Designing a minibinder for a putative Klebsiella outer membrane efflux protein

The surface covered by the binder was a long, mostly helical face of a putative outer membrane efflux protein from Klebsiella, where leucines, isoleucines and tyrosines lay among polar and charged side chains. All structures and binding effects described here were computed, and none was measured in a laboratory.

The target, possibly a single domain of the protein, was: MLNIDQVAHDTAAAVVQVQGYQKLVDIAKAQVNSLKQIGDLIRQRNDAGASSLSDVVQTDTRVEGAQSTLLQYQAALQRWKATLATYIGIGRH

The starting binder, 83 residues long, was: MSRSETVKKLFERIVGDVNFKREYLKSESGFSKEYLEEVIEFLENALPALKELLKMAAEEDKKEFKKEIKELKKFIKEVKKEL

This is the structural model for those sequences.
Amino acid sequence: MLNIDQVAHDTAAAVVQVQGYQKLVDIAKAQVNSLKQIGDLIRQRNDAGASSLSDVVQTDTRVEGAQSTLLQYQAALQRWKATLATYIGIGRH
Amino acid sequence: MSRSETVKKLFERIVGDVNFKREYLKSESGFSKEYLEEVIEFLENALPALKELLKMAAEEDKKEFKKEIKELKKFIKEVKKEL
Repeated sequence: MLNIDQVAHDTAAAVVQVQGYQKLVDIAKAQVNSLKQIGDLIRQRNDAGASSLSDVVQTDTRVEGAQSTLLQYQAALQRWKATLATYIGIGRH
Repeated sequence: MSRSETVKKLFERIVGDVNFKREYLKSESGFSKEYLEEVIEFLENALPALKELLKMAAEEDKKEFKKEIKELKKFIKEVKKEL
């Protein structure tokens, strides 16, 4: 009885964690894409003499940081999905 | 790292990106209309991201997050005046 209730609680908690990290991944992806879009446009303007090289370089640096953050969240999401799968497998017994 | 710490780090990263553009615009003048329109689009894409992170934030962080969202809204209005 207690083991059944514990598995149900742990499964529900893991679902919440998967949902939360999925939202974080989605937000981080959007930020990467937004930074890439402005970086592409600023580079085009730098090629035409309309924007500074410093702004291009600093935006590229920000893209790299945002990509690193996205990768960290994707890894966390995958770990929680694996945890959830374990709980689902336990519950089938 | 806890999920609340992860939410705060992403929020702070996005705010950092906003502040980078704010400092650049303050340090120079004579920006083209096209460049300012790009900055506005970037800032307007950041706004819903910060609002979503506020929904996920630990209670102790919500006051700071709300303050930063208000400052971003002000910044968007300021840049639009330069058009």

The binder met this face with the first two of its three helices. Each round made substitutions in the best design so far and was compared with it.

In round 1, E52L was predicted to make the binder bind much worse. At this position in binder helix 2, both glutamate and leucine rested against target I27. Leucine might seem the natural partner for an isoleucine, and the contacts did not explain the loss. The substitution was discarded.

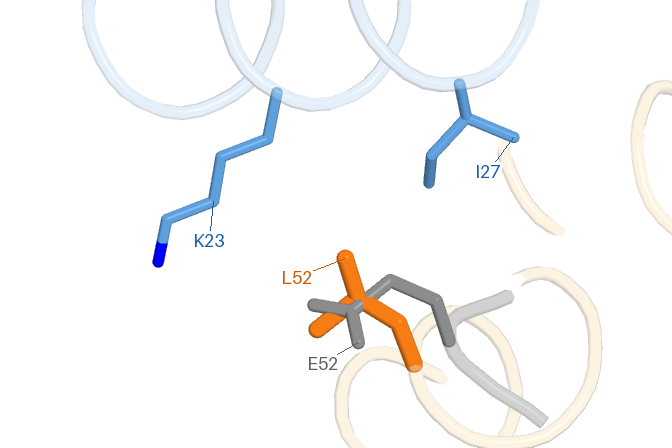
E52L near target K23 and I27, with the old side chain gray, the new one orange and target residues blue. Here and below, any dashes link polar atoms that lie close in one sampled model; the text follows the consensus of the predictions, so the two can differ.

In round 2, predicted binding under M56P was severely impaired. The methionine in helix 2 had lain across target G20, K23 and L24, whereas proline made no lasting contact. Proline probably both removed that nonpolar cover and disturbed the helix, so methionine stayed.

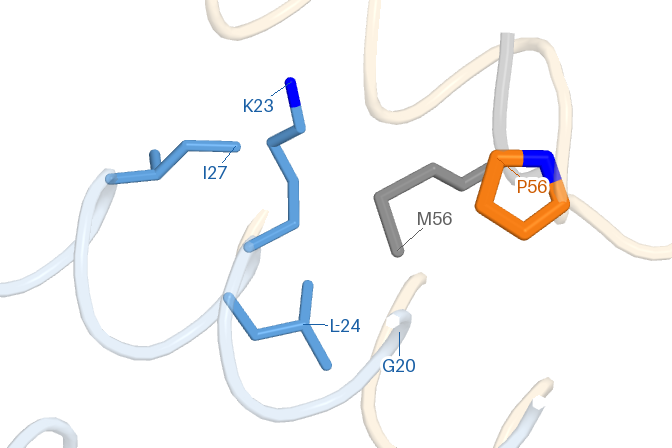
M56P with target G20, K23, L24 and I27.

In round 3, the binder with I14E was predicted to underperform the best design so far. The helix 1 isoleucine had leaned on target Q31. Glutamate did too and added a hydrogen bond, but binder D17 lost its own bond to Q31. The new acid may simply have competed with its neighbor, and it was dropped.

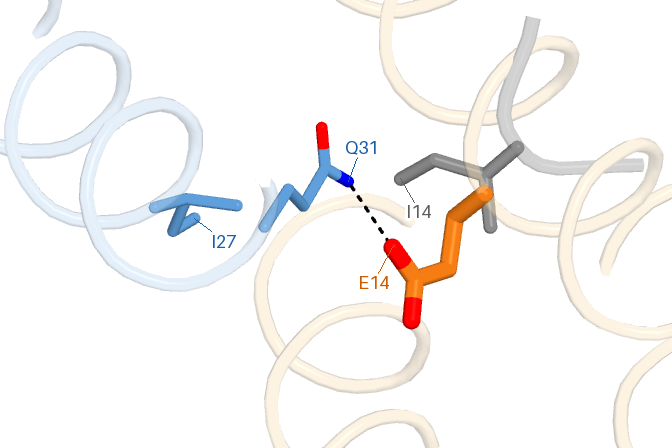
I14E with target I27 and Q31.

In round 4, S2D made no appreciable difference to predicted binding. Neither residue, in the loop preceding binder helix 1, held a stable contact with the target, so the added charge apparently had little to act on. Serine remained.

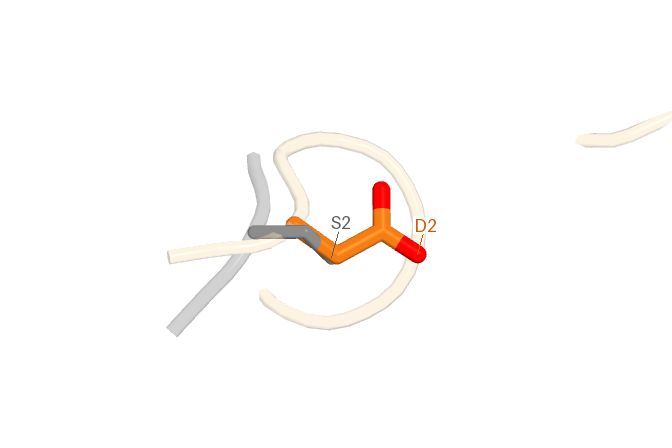
S2D, with no target residue near enough to be drawn.

In round 5, modelled binding under L10Y+R13P+D17G+E52D was greatly impaired. No reliable placement of the binder emerged. Previously, L10 had contacted target I27 and Y73, R13 had hydrogen-bonded to target T69, D17 had formed a salt bridge with target R62, and E52 had touched target I27. Proline and glycine could also have destabilized helix 1, but no single substitution could be blamed. The set was rejected.

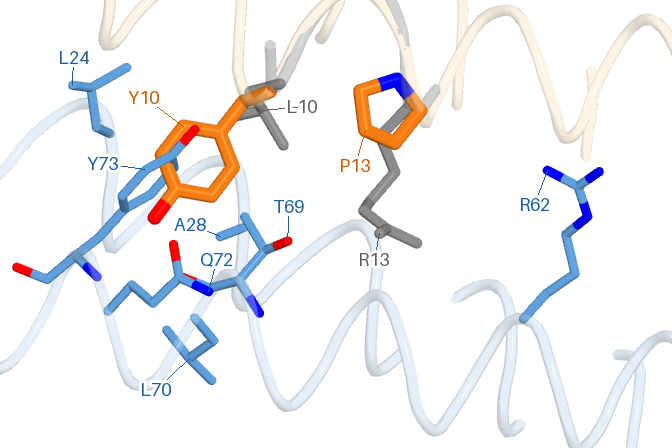
L10Y and R13P laid onto the earlier design's pose, near target L24, A28, R62, T69 and Y73.

In round 6, the binder with Y35D was predicted to outbind the best design so far. The helix 2 tyrosine had rested on target I42. Aspartate instead touched target L41 and formed a salt bridge with target R45, while binder Y24 gained a hydrogen bond to target S51. Pairing an acid with the arginine plausibly helped, and Y35D was carried forward.

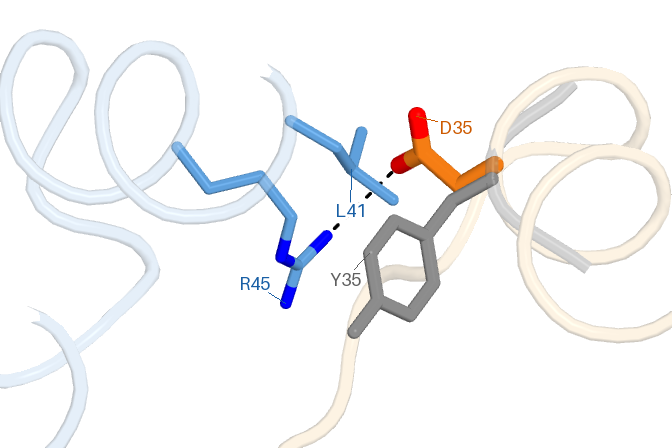
Y35D near target L41 and R45, with the preceding binder laid onto the variant's pose.

In round 7, S29D left the binder's expected affinity about the same. This loop residue hydrogen-bonded to target R45 through its backbone both before and after, which probably explains why the side chain mattered little. It was not adopted.

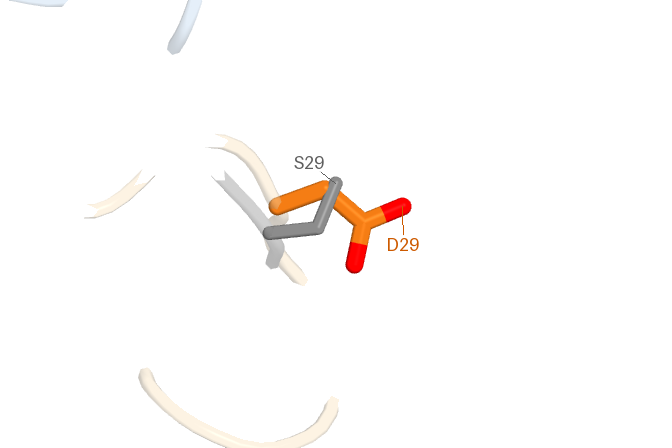
S29D, with no target residue close enough to appear.

In round 8, computed binding under G16Y was sharply impaired. Tyrosine kept the helix 1 glycine's backbone hydrogen bond to target R62 and added contact with that arginine, but binder R13 lost its bond to target T69. The bulky ring may have shifted the helix, although the contacts hardly accounted for so large a loss. Glycine was retained.

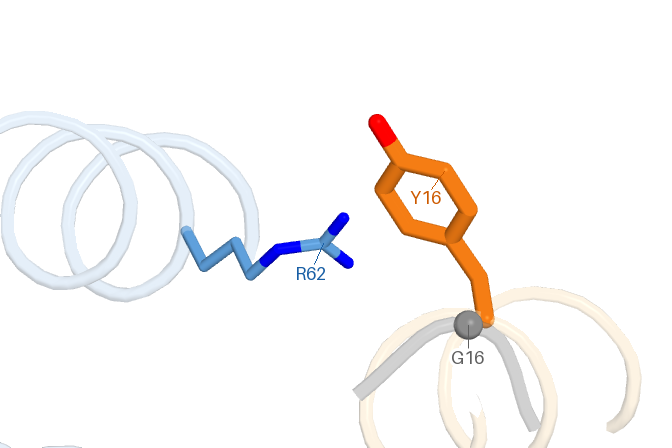
G16Y beside target R62.

In round 9, the binder with R3G+E28L+S29T+E52Q fell far short of the best design so far in predicted binding. The complex could not be modelled with confidence. R3 had hydrogen-bonded to the backbone of target V16, and E52 had by now formed a salt bridge with target K23. In the binder loop, S29 had bonded to target R45, and E28 had sat near the like charge of target D55. Any benefit from removing that repulsion could not be separated out, and the set was discarded.

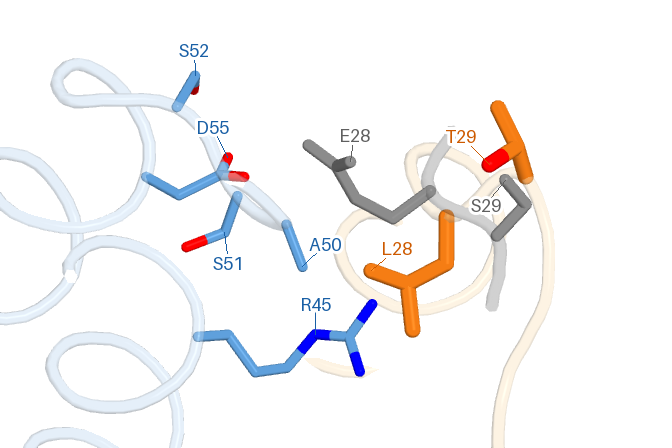
E28L and S29T near target R45, A50, S51, S52 and D55.

In round 10, R3L was predicted to make the binder bind better. At the start of helix 1, arginine's hydrogen bond to the backbone of target V16 gave way to leucine lying against target G20 and Y21. Glycine leaves room on a helix surface, and a nonpolar side chain probably suited that space beside the aromatic ring. R3L was kept.

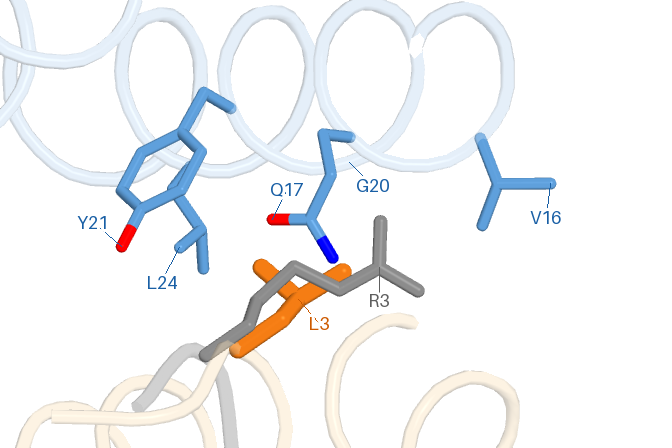
R3L with target V16, Q17, G20, Y21 and L24.

In round 11, predicted binding under T6S+K21I+E41K+E82M was improved. In helix 1, T6 had touched target L24 and Y73. Serine nestled against target Y21 and Y73 and hydrogen-bonded to both, while binder L3 and V7 gained contact with target L24. Binder I21 met target I38 as lysine had, offering a better nonpolar match. Position 41 in helix 2 still only grazed target Q37, and position 82 in helix 3 still had no lasting contact. Binder E52 lost its salt bridge to target K23. The whole set was carried forward, though no member could be credited alone.

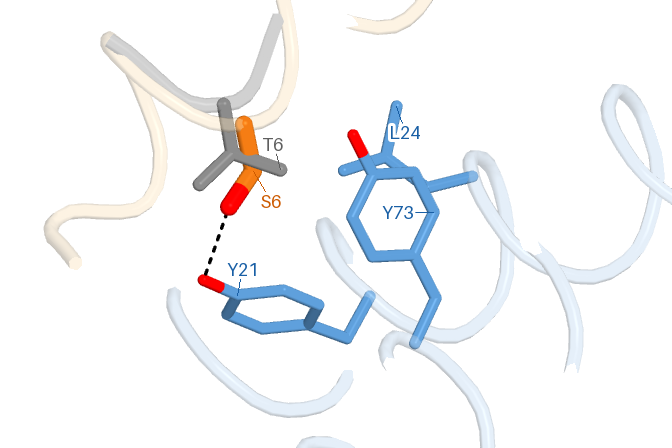
T6S with target Y21, L24 and Y73.

In round 12, the binder with L3Q+I14E+F20K+L53Q was predicted to badly underperform the best design so far. No dependable pose was found. Each substitution made a nonpolar contact residue polar: L3 had covered target G20, Y21 and L24, I14 target Q31, F20 target I42, Q58, T59 and R62, and L53 target I27. Losing so much nonpolar surface was a likely cause, and I14E had already fared poorly alone. None was kept.

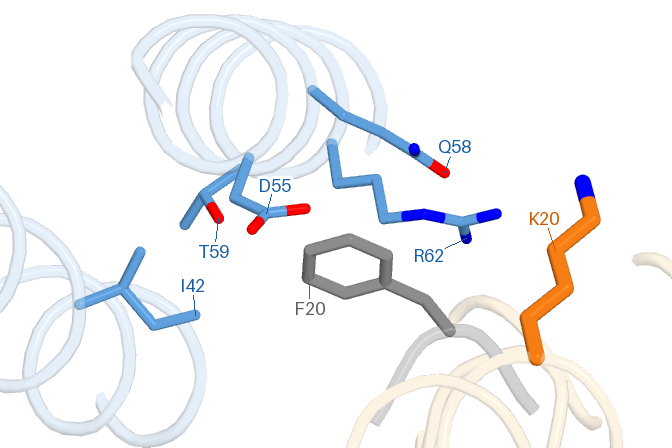
F20K laid onto the earlier design's pose, among target I42, D55, Q58, T59 and R62.

In round 13, K9F+G16E+Y24Q+D35Y left predicted binding essentially unchanged. In helix 1, F9 settled on target T69 where lysine had only brushed target Y73, and E16 kept the backbone bond to target R62, suggesting that glycine was not essential. Q24 gave up tyrosine's hydrogen bonds to target R45 and S51. Y35 spread over target I38, L41, I42 and R45, while binder E28 took over the salt bridge to R45. Gains and losses may have cancelled, and the set was not adopted.

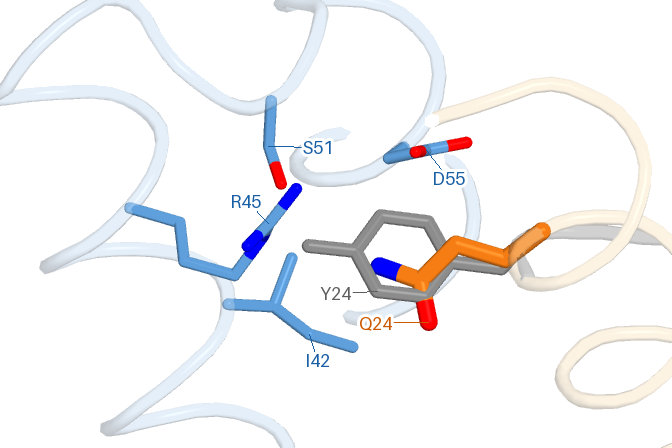
Y24Q with target I42, R45, S51 and D55.

In round 14, modelled binding under I14A+F20V+Y24H+L53H was impaired. A14 scarcely reached target Q31, and V20 kept phenylalanine's contacts with target Q58 and R62 but not with I42 or T59. H24 hydrogen-bonded to target D55 instead of R45 and S51, and H53 stayed against target I27. Binder G16 and D17 lost hydrogen bonds to target R62 and Q31, respectively. Smaller side chains may have loosened the middle of the interface, and the set was dropped.

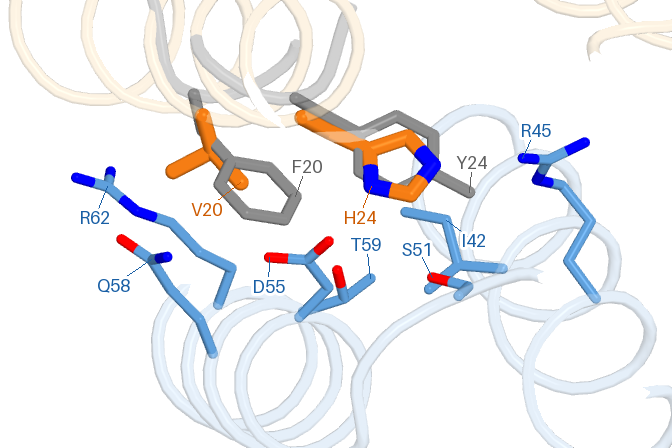
Y24H and F20V with target I42, R45, S51, D55, Q58, T59 and R62.

In round 15, the binder with K9S+R13Q+Y24A+F31Y was predicted to match the best design so far. S9, like lysine, only skimmed target Y73. Q13 kept arginine's hydrogen bond to target T69, and Y31 in the loop lay on target R45 as phenylalanine had. A24 lost nearly all of tyrosine's contacts, but binder E28 again paired with target R45, perhaps compensating. Nothing was carried forward.

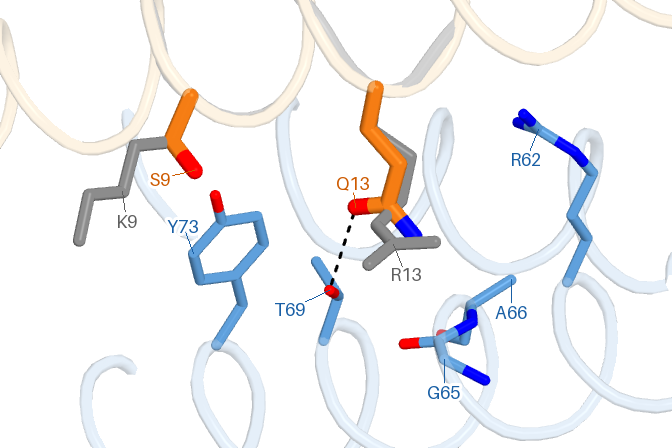
R13Q and K9S with target R62, G65, A66, T69 and Y73.

In round 16, R13K made the binder bind no differently in the prediction. Arginine had lain over target G65 and A66 and hydrogen-bonded to T69, whereas lysine merely rested on T69. That hydrogen bond therefore seemed dispensable, though arginine stayed.

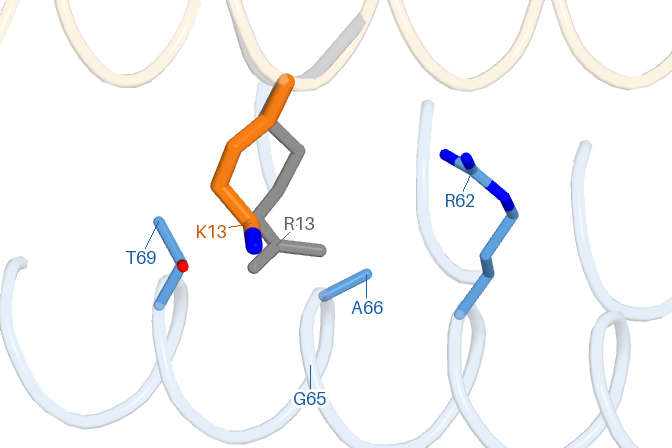
R13K with target R62, G65, A66 and T69.

In round 17, computed binding under R13Q was preserved. Glutamine kept the bond to target T69 without arginine's charge or its contacts with target G65 and A66, suggesting that neither was required. It was not adopted.

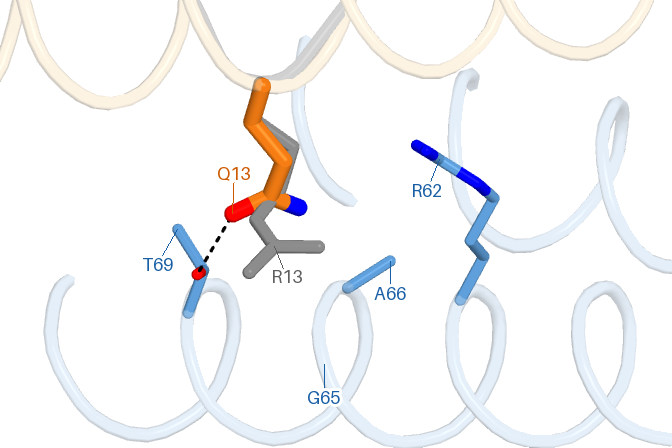
R13Q with target R62, G65, A66 and T69.

The best design overall came from round 11 and carried R3L+T6S+K21I+Y35D+E41K+E82M. Its interface was modelled with confidence, and it was predicted to bind far better than the starting binder.

Its sequence was: MSLSESVKKLFERIVGDVNFIREYLKSESGFSKEDLEEVIKFLENALPALKELLKMAAEEDKKEFKKEIKELKKFIKEVKKML

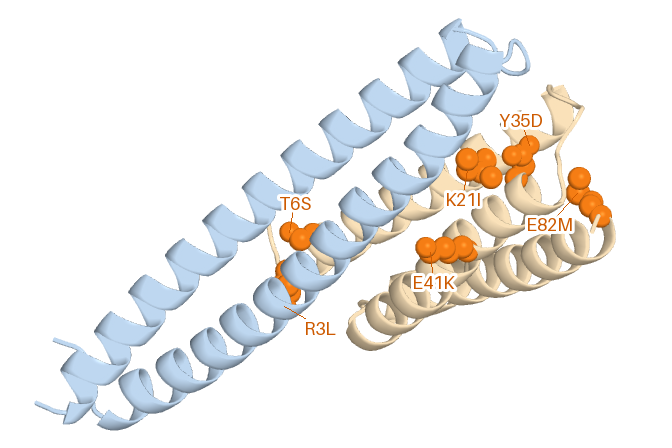
The final complex, with the target pale blue, the binder pale orange and side chains that differ from the start as orange spheres.

The predictions favored nonpolar cover for the target patch around G20, Y21 and L24, supplied by binder L3 and M56. Small, polar S6 fitted between target Y21 and Y73, although it was never tested alone. Near target R45 they favored an acid, with aspartate at binder position 35 and, apparently, E28 as an alternative partner.

In the middle of the interface, they favored isoleucine over glutamate at binder position 14, against target Q31. Keeping the large nonpolar L10, F20 and L53 and the acidic D17, which paired with target R62, also looked prudent, though these were changed only in groups. Glutamate was preferred to leucine at binder position 52, for reasons that remained unclear. Position 13 accepted arginine, lysine or glutamine, positions 2 and 29 accepted aspartate, and positions 9 and 24 tolerated changes in combination. The predictions argued against proline in the contact helices, tyrosine at binder position 16, and making several nonpolar contact residues polar at once.